Nanobody substitutions against a bacterial immunity protein

The site in question mixes nonpolar side chains with charged ones, many of them on loops. A binder has to shield the nonpolar surface from water without stranding a charge or a backbone polar group that has no partner. The target is immunity protein 10 of a bacterial polymorphic toxin system, and the binder is a 112-residue nanobody. Structures and outcomes here all come from computation, with no assay behind them.

Target sequence: MILAPEKLSFRISTTDIEVIYTESNGVKLTVEVQSLDDFRHDKYHAVTFNFSNVAEVKCISLNFSEFNHDEYEISLKIDDPLTYWEQTGINPDPGVYCVTNSELLRDKGLVYDPNNRLNLKHYLIIGYDSYAEVIASKYEFSGI

Starting nanobody: EVQLVESGGGLVQAGGSLRLSCVASGINIKKSTLAWYRQPPGNERDWVATIFRRFGSYADSVKGRFTVSRDNAKNTLYLQMNSLEPEDTATYYCWDSTKKIWGQGTLVTVSS

Residues are numbered sequentially along each chain, without an antibody numbering scheme. Every substitution is in the nanobody, whose binding loops are CDR1, CDR2 and CDR3. The starting design, which has no reliable predicted placement on the target, is the first running best.

Trial 1 makes F55L in CDR2. The variant and the running best are predicted to bind about equally. Leucine keeps the position nonpolar while removing the ring, but neither design docks convincingly, so there are no contacts to compare. F55 stays.

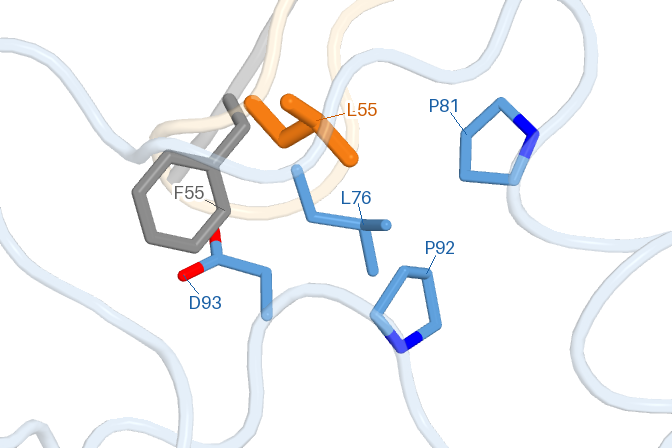
F55L with the old binder laid onto the new pose, showing the old side chain in gray, the new one in orange and target L76, P81, P92 and D93 in blue. These views use one predicted model apiece and draw its polar contacts as dashes; the description keeps to bonds found in a majority of the models.

Trial 2 makes T50G in CDR2. Predicted recognition of the target is poorer than in the running best. Glycine gives up threonine's hydroxyl and methyl groups and loosens the backbone, though with both placements uncertain no contact accounts for the decline. T50 stays.

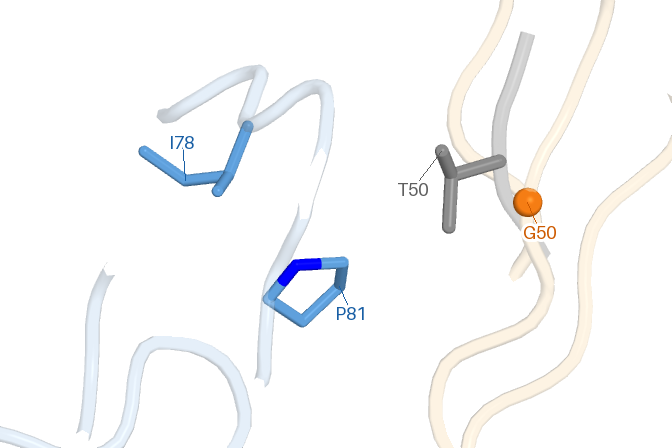
T50G with target I78 and P81.

Trial 3 makes G56R in CDR2. Predicted affinity falls relative to the running best. A long, positive side chain appears where there was none, but the model again settles on no arrangement, and the cause remains open. G56 stays.

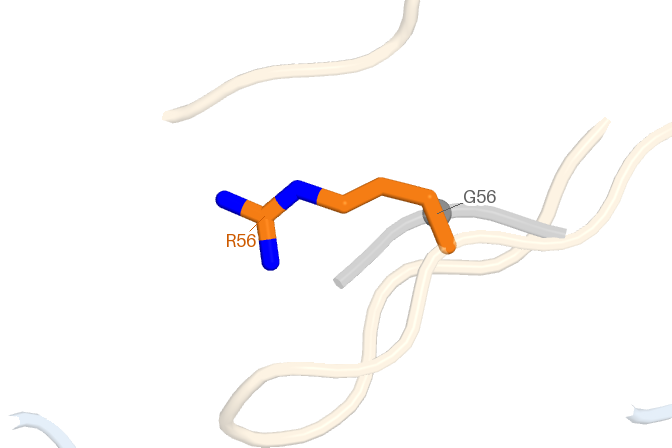
G56R with the old binder laid onto the new pose and no target residue near enough to draw.

Trial 4 makes T33F in CDR1. In the model, the variant performs far better than the running best. A defined complex now emerges, with the new ring resting against target F39, P81, L82 and W85. These helical residues form a nonpolar patch, and phenylalanine plausibly anchors the nanobody by covering surface that threonine is too small to reach. The T33F design becomes the running best.

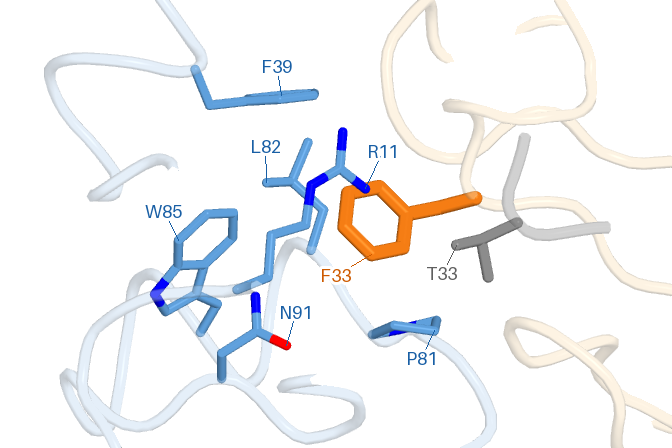
T33F with target R11, F39, P81, L82, W85 and N91.

Trial 5 makes G56V in CDR2. The substitution is predicted to strongly disfavor complex formation. G56 only grazes target I74, yet with valine the complex loses its defined arrangement. Since arginine also fared poorly here, the loop may need a backbone shape that glycine adopts easily, or may lack room for a side chain. G56 stays.

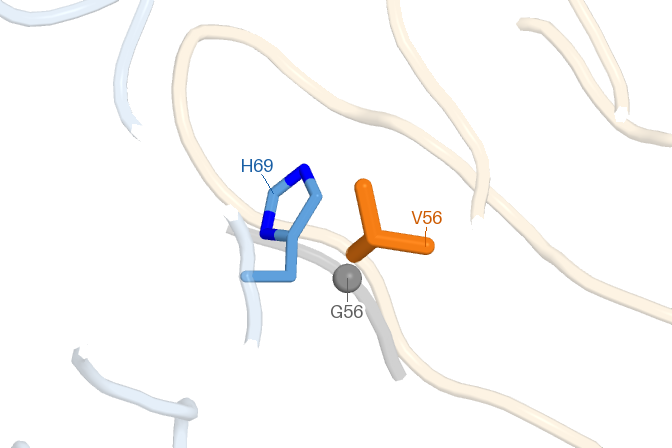
G56V with target H69.

Trial 6 combines F33G in CDR1 with W95S, S97G and K100H in CDR3. The set is predicted to be highly detrimental to binding relative to the running best. Beforehand, F33 covers the helical patch, W95 brushes target D80, S97 hydrogen bonds to D80, and K100 forms a salt bridge with D80 and a hydrogen bond to target T83. Afterward no dependable placement remains. Losing the ring at 33 is a natural suspect, but the four substitutions cannot be separated, and none is kept.

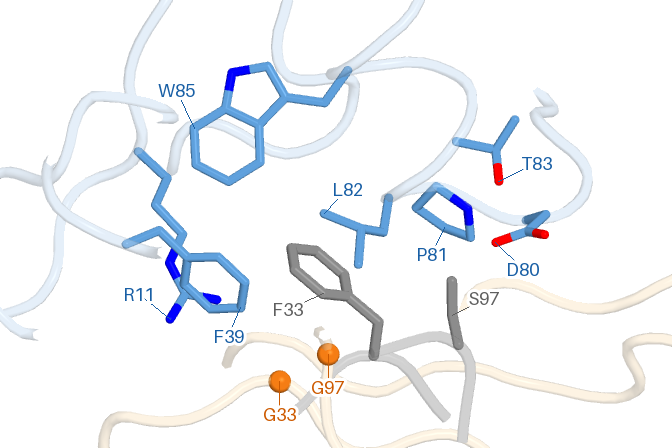
F33G and S97G with target F39, D80, P81, L82, T83 and W85.

Trial 7 makes K100S in CDR3. Set against the running best, the variant is expected to bind about as tightly. The salt bridge to target D80 and the hydrogen bond to target T83 disappear, and serine finds no lasting partner. An ion pair can be worth little when water solvates both charges nearly as well, which may be the case here. K100 stays.

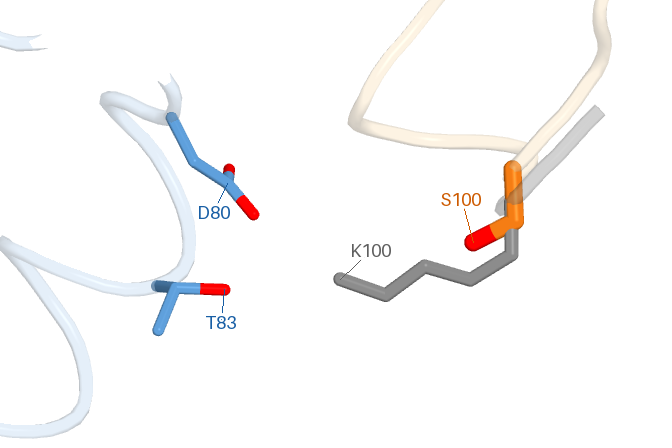
K100S with target D80 and T83.

Trial 8 makes K30S in CDR1. Modelled recognition is roughly equal to that of the running best. K30 lies against target Y128 and pairs with target D129, while serine holds on to neither. The backbone hydrogen bond from binder K31 to target R11 also goes. These interactions appear dispensable, and K30 stays.

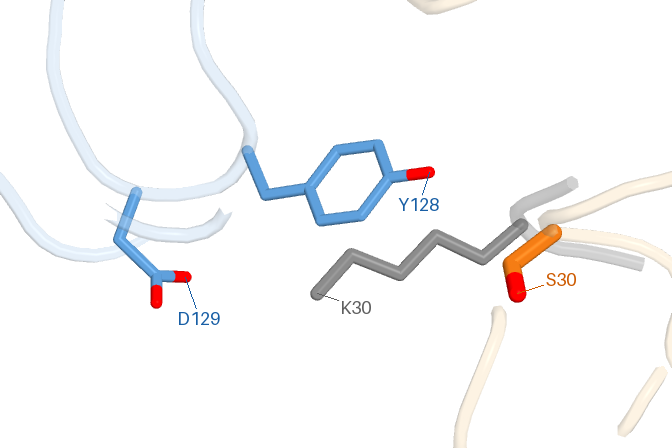
K30S with target Y128 and D129.

Trial 9 makes F52K in CDR2. Computed affinity falls steeply relative to the running best. F52 sits against target I74, P81 and D93, and the lysine variant has no credible docked position. Although the nearby aspartate might seem to invite a positive charge, the other neighbors are nonpolar, and stripping water from an ammonium group among them probably costs too much. F52 stays.

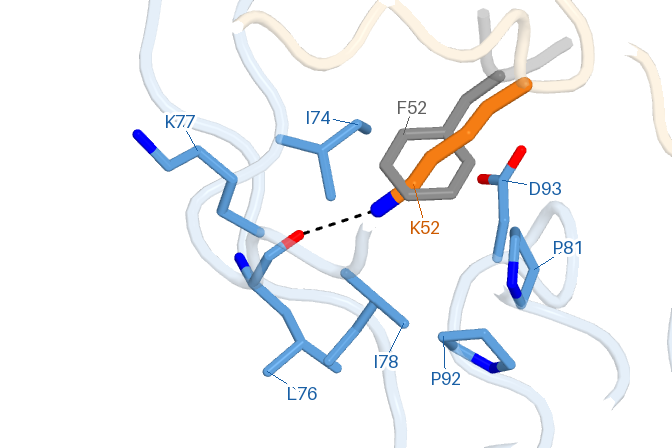
F52K with target I74, P81, P92 and D93.

Trial 10 makes K30A in CDR1. The variant is predicted to perform on par with the running best. As with serine, the contacts to target Y128 and D129 vanish, along with the K31 backbone bond to target R11. Elsewhere, binder K63 comes to touch target E73. Two small replacements now agree that this lysine contributes little on balance. The running best is unchanged.

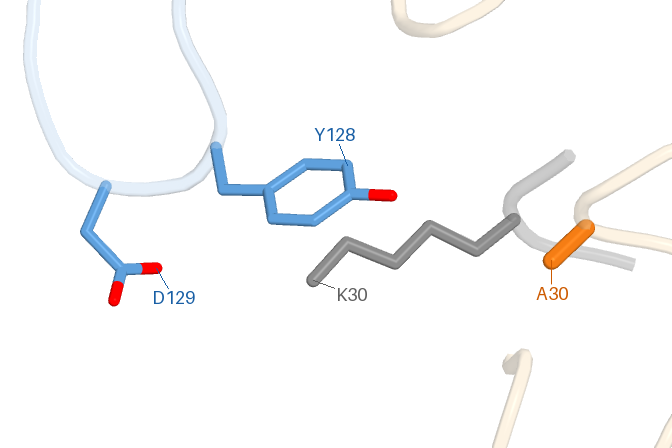
K30A with target Y128 and D129.

Trial 11 makes S57G in CDR2. The model suggests this leaves complex formation essentially unaffected. Serine donates a hydrogen bond to the backbone of target L76, whereas glycine makes no persistent contact. That bond probably does little more than replace one to water. S57 stays.

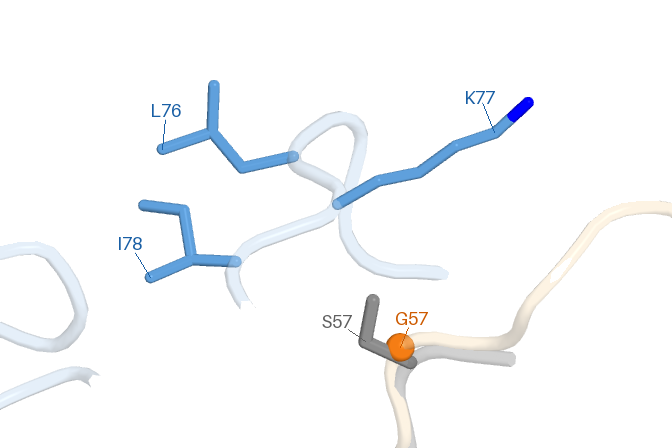
S57G with target L76, K77 and I78.

Trial 12 combines T50N, F52Y, F55Y and S57T, all in CDR2. The combination is expected to be severely detrimental to binding relative to the running best. In that design, T50 bonds to the backbone of target I78 and touches P81, and S57 bonds to the backbone of L76. F52 meets target I74, P81 and D93, while F55 nestles among target L3, F67, Y72, I74 and I126. The variant cannot be placed with confidence. Each change looks conservative, but together they may crowd the loop and push hydroxyls into nonpolar surroundings. No single one can be blamed, and all are dropped.

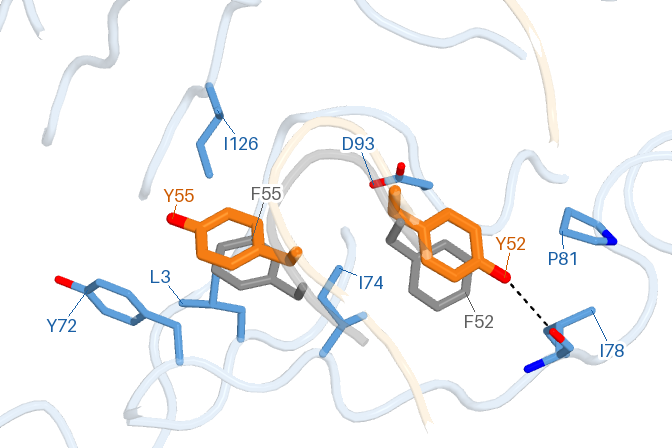
F55Y and F52Y with target L3, Y72, I74, P81, D93 and I126.

Trial 13 makes T50K in CDR2. The variant is predicted to bind much more weakly than the running best. Threonine's bond to the target I78 backbone and its contact with P81 give way to an unresolved complex. Target D79 and D80 are close, but lysine may be too long for a position so near the target's main chain. With glycine also unfavorable earlier, a compact side chain able to hydrogen bond seems the best fit. T50 stays.

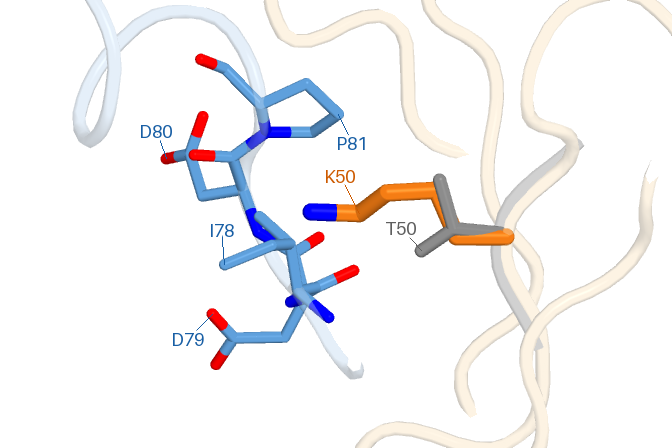
T50K with target I78, D79, D80 and P81, the variant laid onto the earlier design's pose.

Trial 14 makes F52M in CDR2. Predicted recognition is improved over the running best. Methionine keeps the contacts with target P81 and D93 and exchanges I74 for P92. The surroundings adjust too: binder S57 moves its hydrogen bond from the target L76 backbone to that of I78, T50 gives up its bond to I78, and binder T98 leaves target L82. Methionine is flexible like lysine but uncharged like phenylalanine, so it may mold to the prolines without the cost of burying a charge. This variant becomes the running best.

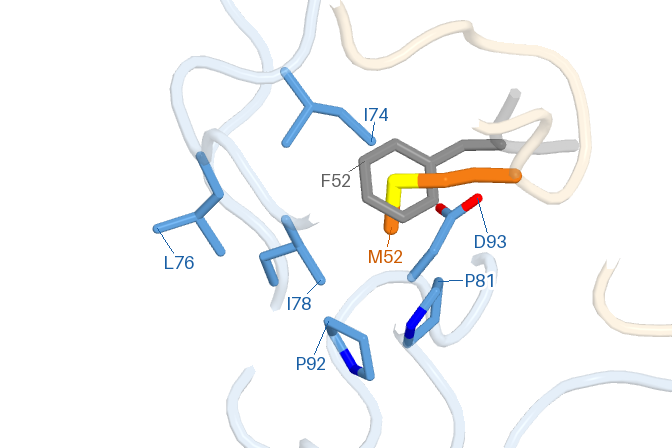
F52M with target I74, P81, P92 and D93.

Trial 15 makes F33Y in CDR1. Computed affinity stays about level with the running best. F33 here contacts target R11 as well as F39, P81, L82 and W85. Tyrosine retains F39 and P81 and hydrogen bonds to target R11 and N91, but loses L82 and W85. Elsewhere, binder R53 gains a bond to the target I126 backbone, S57 settles against I78, and S97 loses its bond to D80. The polar gains seem roughly to offset the losses. F33 stays.

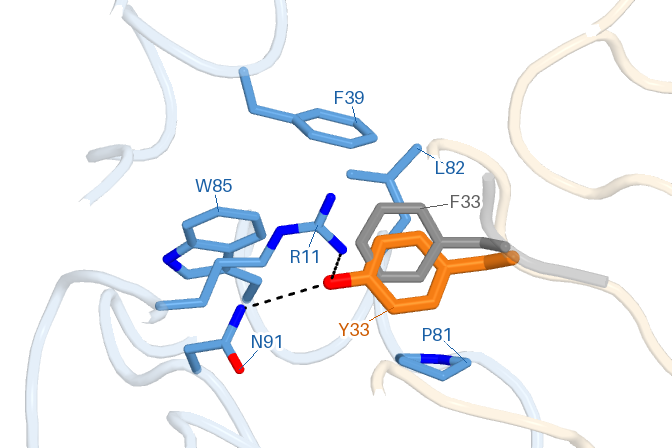
F33Y with target R11, F39, P81, L82, W85 and N91.

Trial 16 makes F33V in CDR1. The modelled variant performs far worse than the running best. Of phenylalanine's partners, valine reaches only target P81, and the K31 backbone bond to target R11 is lost. Polar contacts form elsewhere, from the binder R54 backbone to target H69, from S57 to the target L76 backbone and from K100 to target D80, without making up the difference. Valine is about the size of the original threonine, which suggests that this position needs the breadth of a ring as well as nonpolar character. F33 stays.

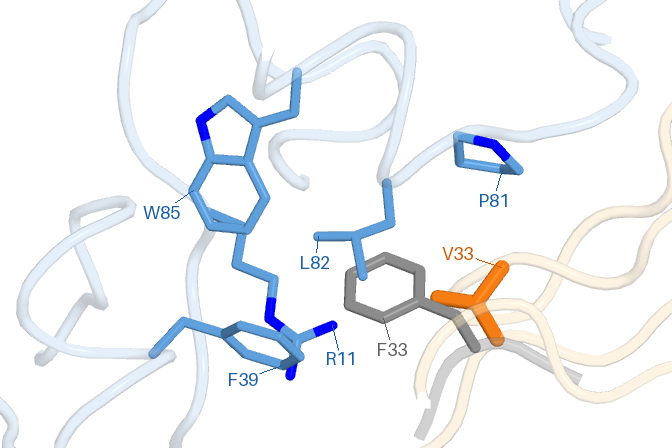
F33V with target R11, F39, P81, L82 and W85.

Trial 17 combines F33N in CDR1 with T50P, R53T and R54I in CDR2. Together they are predicted to disfavor complex formation heavily. In the running best, F33 covers its patch, and T50 lies against target D79 and P81 and bonds to the D79 backbone. R53 touches target I12 and G95, bonds to the I12 backbone, and uses its own backbone to bond to target D93. R54 lies along target I126 and Y128 and bonds to the backbones of G127 and Y128. The variant has no trustworthy placement. Removing the ring and putting proline at 50 could each be costly, so this says little about either arginine. None of the four is kept.

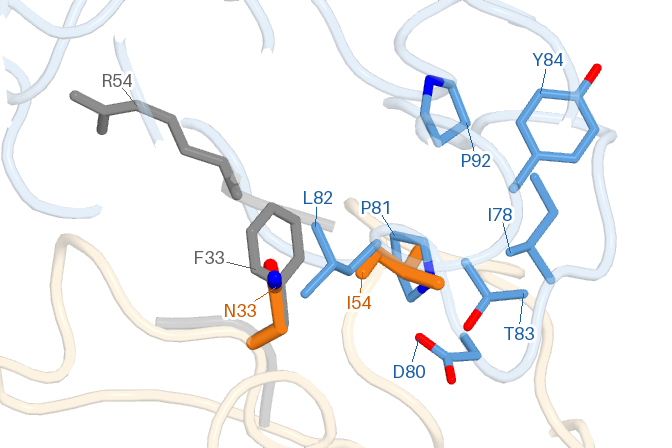
R54I and F33N with target I78, D80, P81, L82 and P92, the variant laid onto the earlier design's pose.

Trial 18 combines K30R in CDR1, R53I and F55I in CDR2, and T98G in CDR3. The set is predicted to be beneficial for binding relative to the running best. R30 keeps lysine's contact with target Y128 and adds hydrogen bonds to the backbones of target I12 and G127. I53 gives up arginine's hold on I12 and rests against target R11, P94, G95 and I126, preserving the backbone bond to D93. I55 retains target L3 and Y72, trades I74 and I126 for D93 and Y97, and adds its own backbone bond to D93. G98 loses threonine's contact with target F39 and only skims L82. Meanwhile binder R54 gains contacts with target L3 and D70, including a salt bridge to D70. The isoleucines may seat CDR2 more snugly while R30 takes over the I12 backbone, but the credit belongs to the group. All four are carried forward.

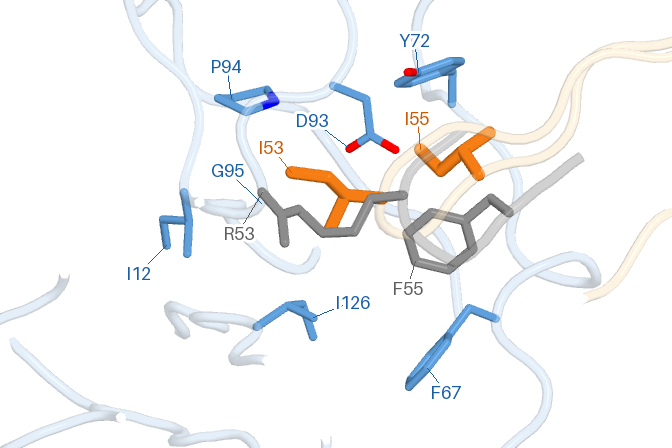
R53I and F55I with target I12, Y72, D93, P94, G95 and I126.

That variant is the best design overall, carrying K30R, T33F, F52M, R53I, F55I and T98G. It is predicted to bind far better than the starting nanobody, although the modelled interface is only moderately confident. The framework also takes part, with W47 against target K77, I78 and D79, D60 paired with target K77, and N72 bonded to the backbone of target Y128.

Final nanobody: EVQLVESGGGLVQAGGSLRLSCVASGINIRKSFLAWYRQPPGNERDWVATIMIRIGSYADSVKGRFTVSRDNAKNTLYLQMNSLEPEDTATYYCWDSGKKIWGQGTLVTVSS

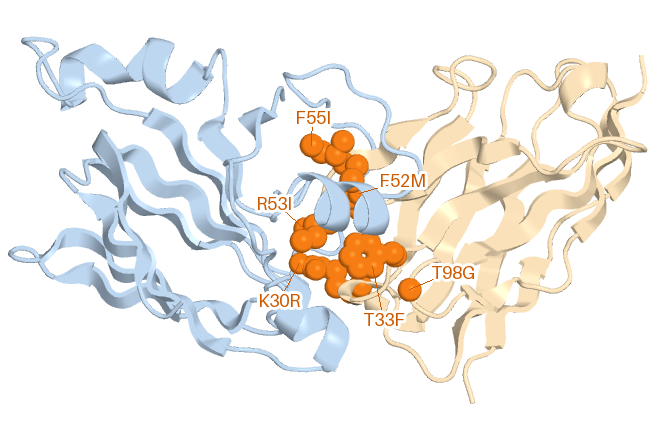
The whole final complex, with the target pale blue, the binder pale orange and the side chains that differ from the start as orange spheres.

The predictions favor, above all, an aromatic ring at binder position 33 to cover target F39, P81, L82 and W85. Phenylalanine and tyrosine serve about equally, while valine and threonine fall well short. In CDR2 they favor an uncharged, nonpolar side chain at 52 against target P81 and P92, with methionine ahead of phenylalanine, along with threonine at 50 and glycine at 56. Isoleucines at 53 and 55, flanking R54 and offering backbone hydrogen bonds to target D93, are supported only as part of a set with R30 and G98. The lysine salt bridges from 30 and 100 and the serine hydrogen bond from 57 can each be lost at little predicted cost. The changes to avoid are shrinking the ring at 33, placing lysine at 50 or 52 despite the nearby aspartates, removing the side chain at 50, and adding one at 56.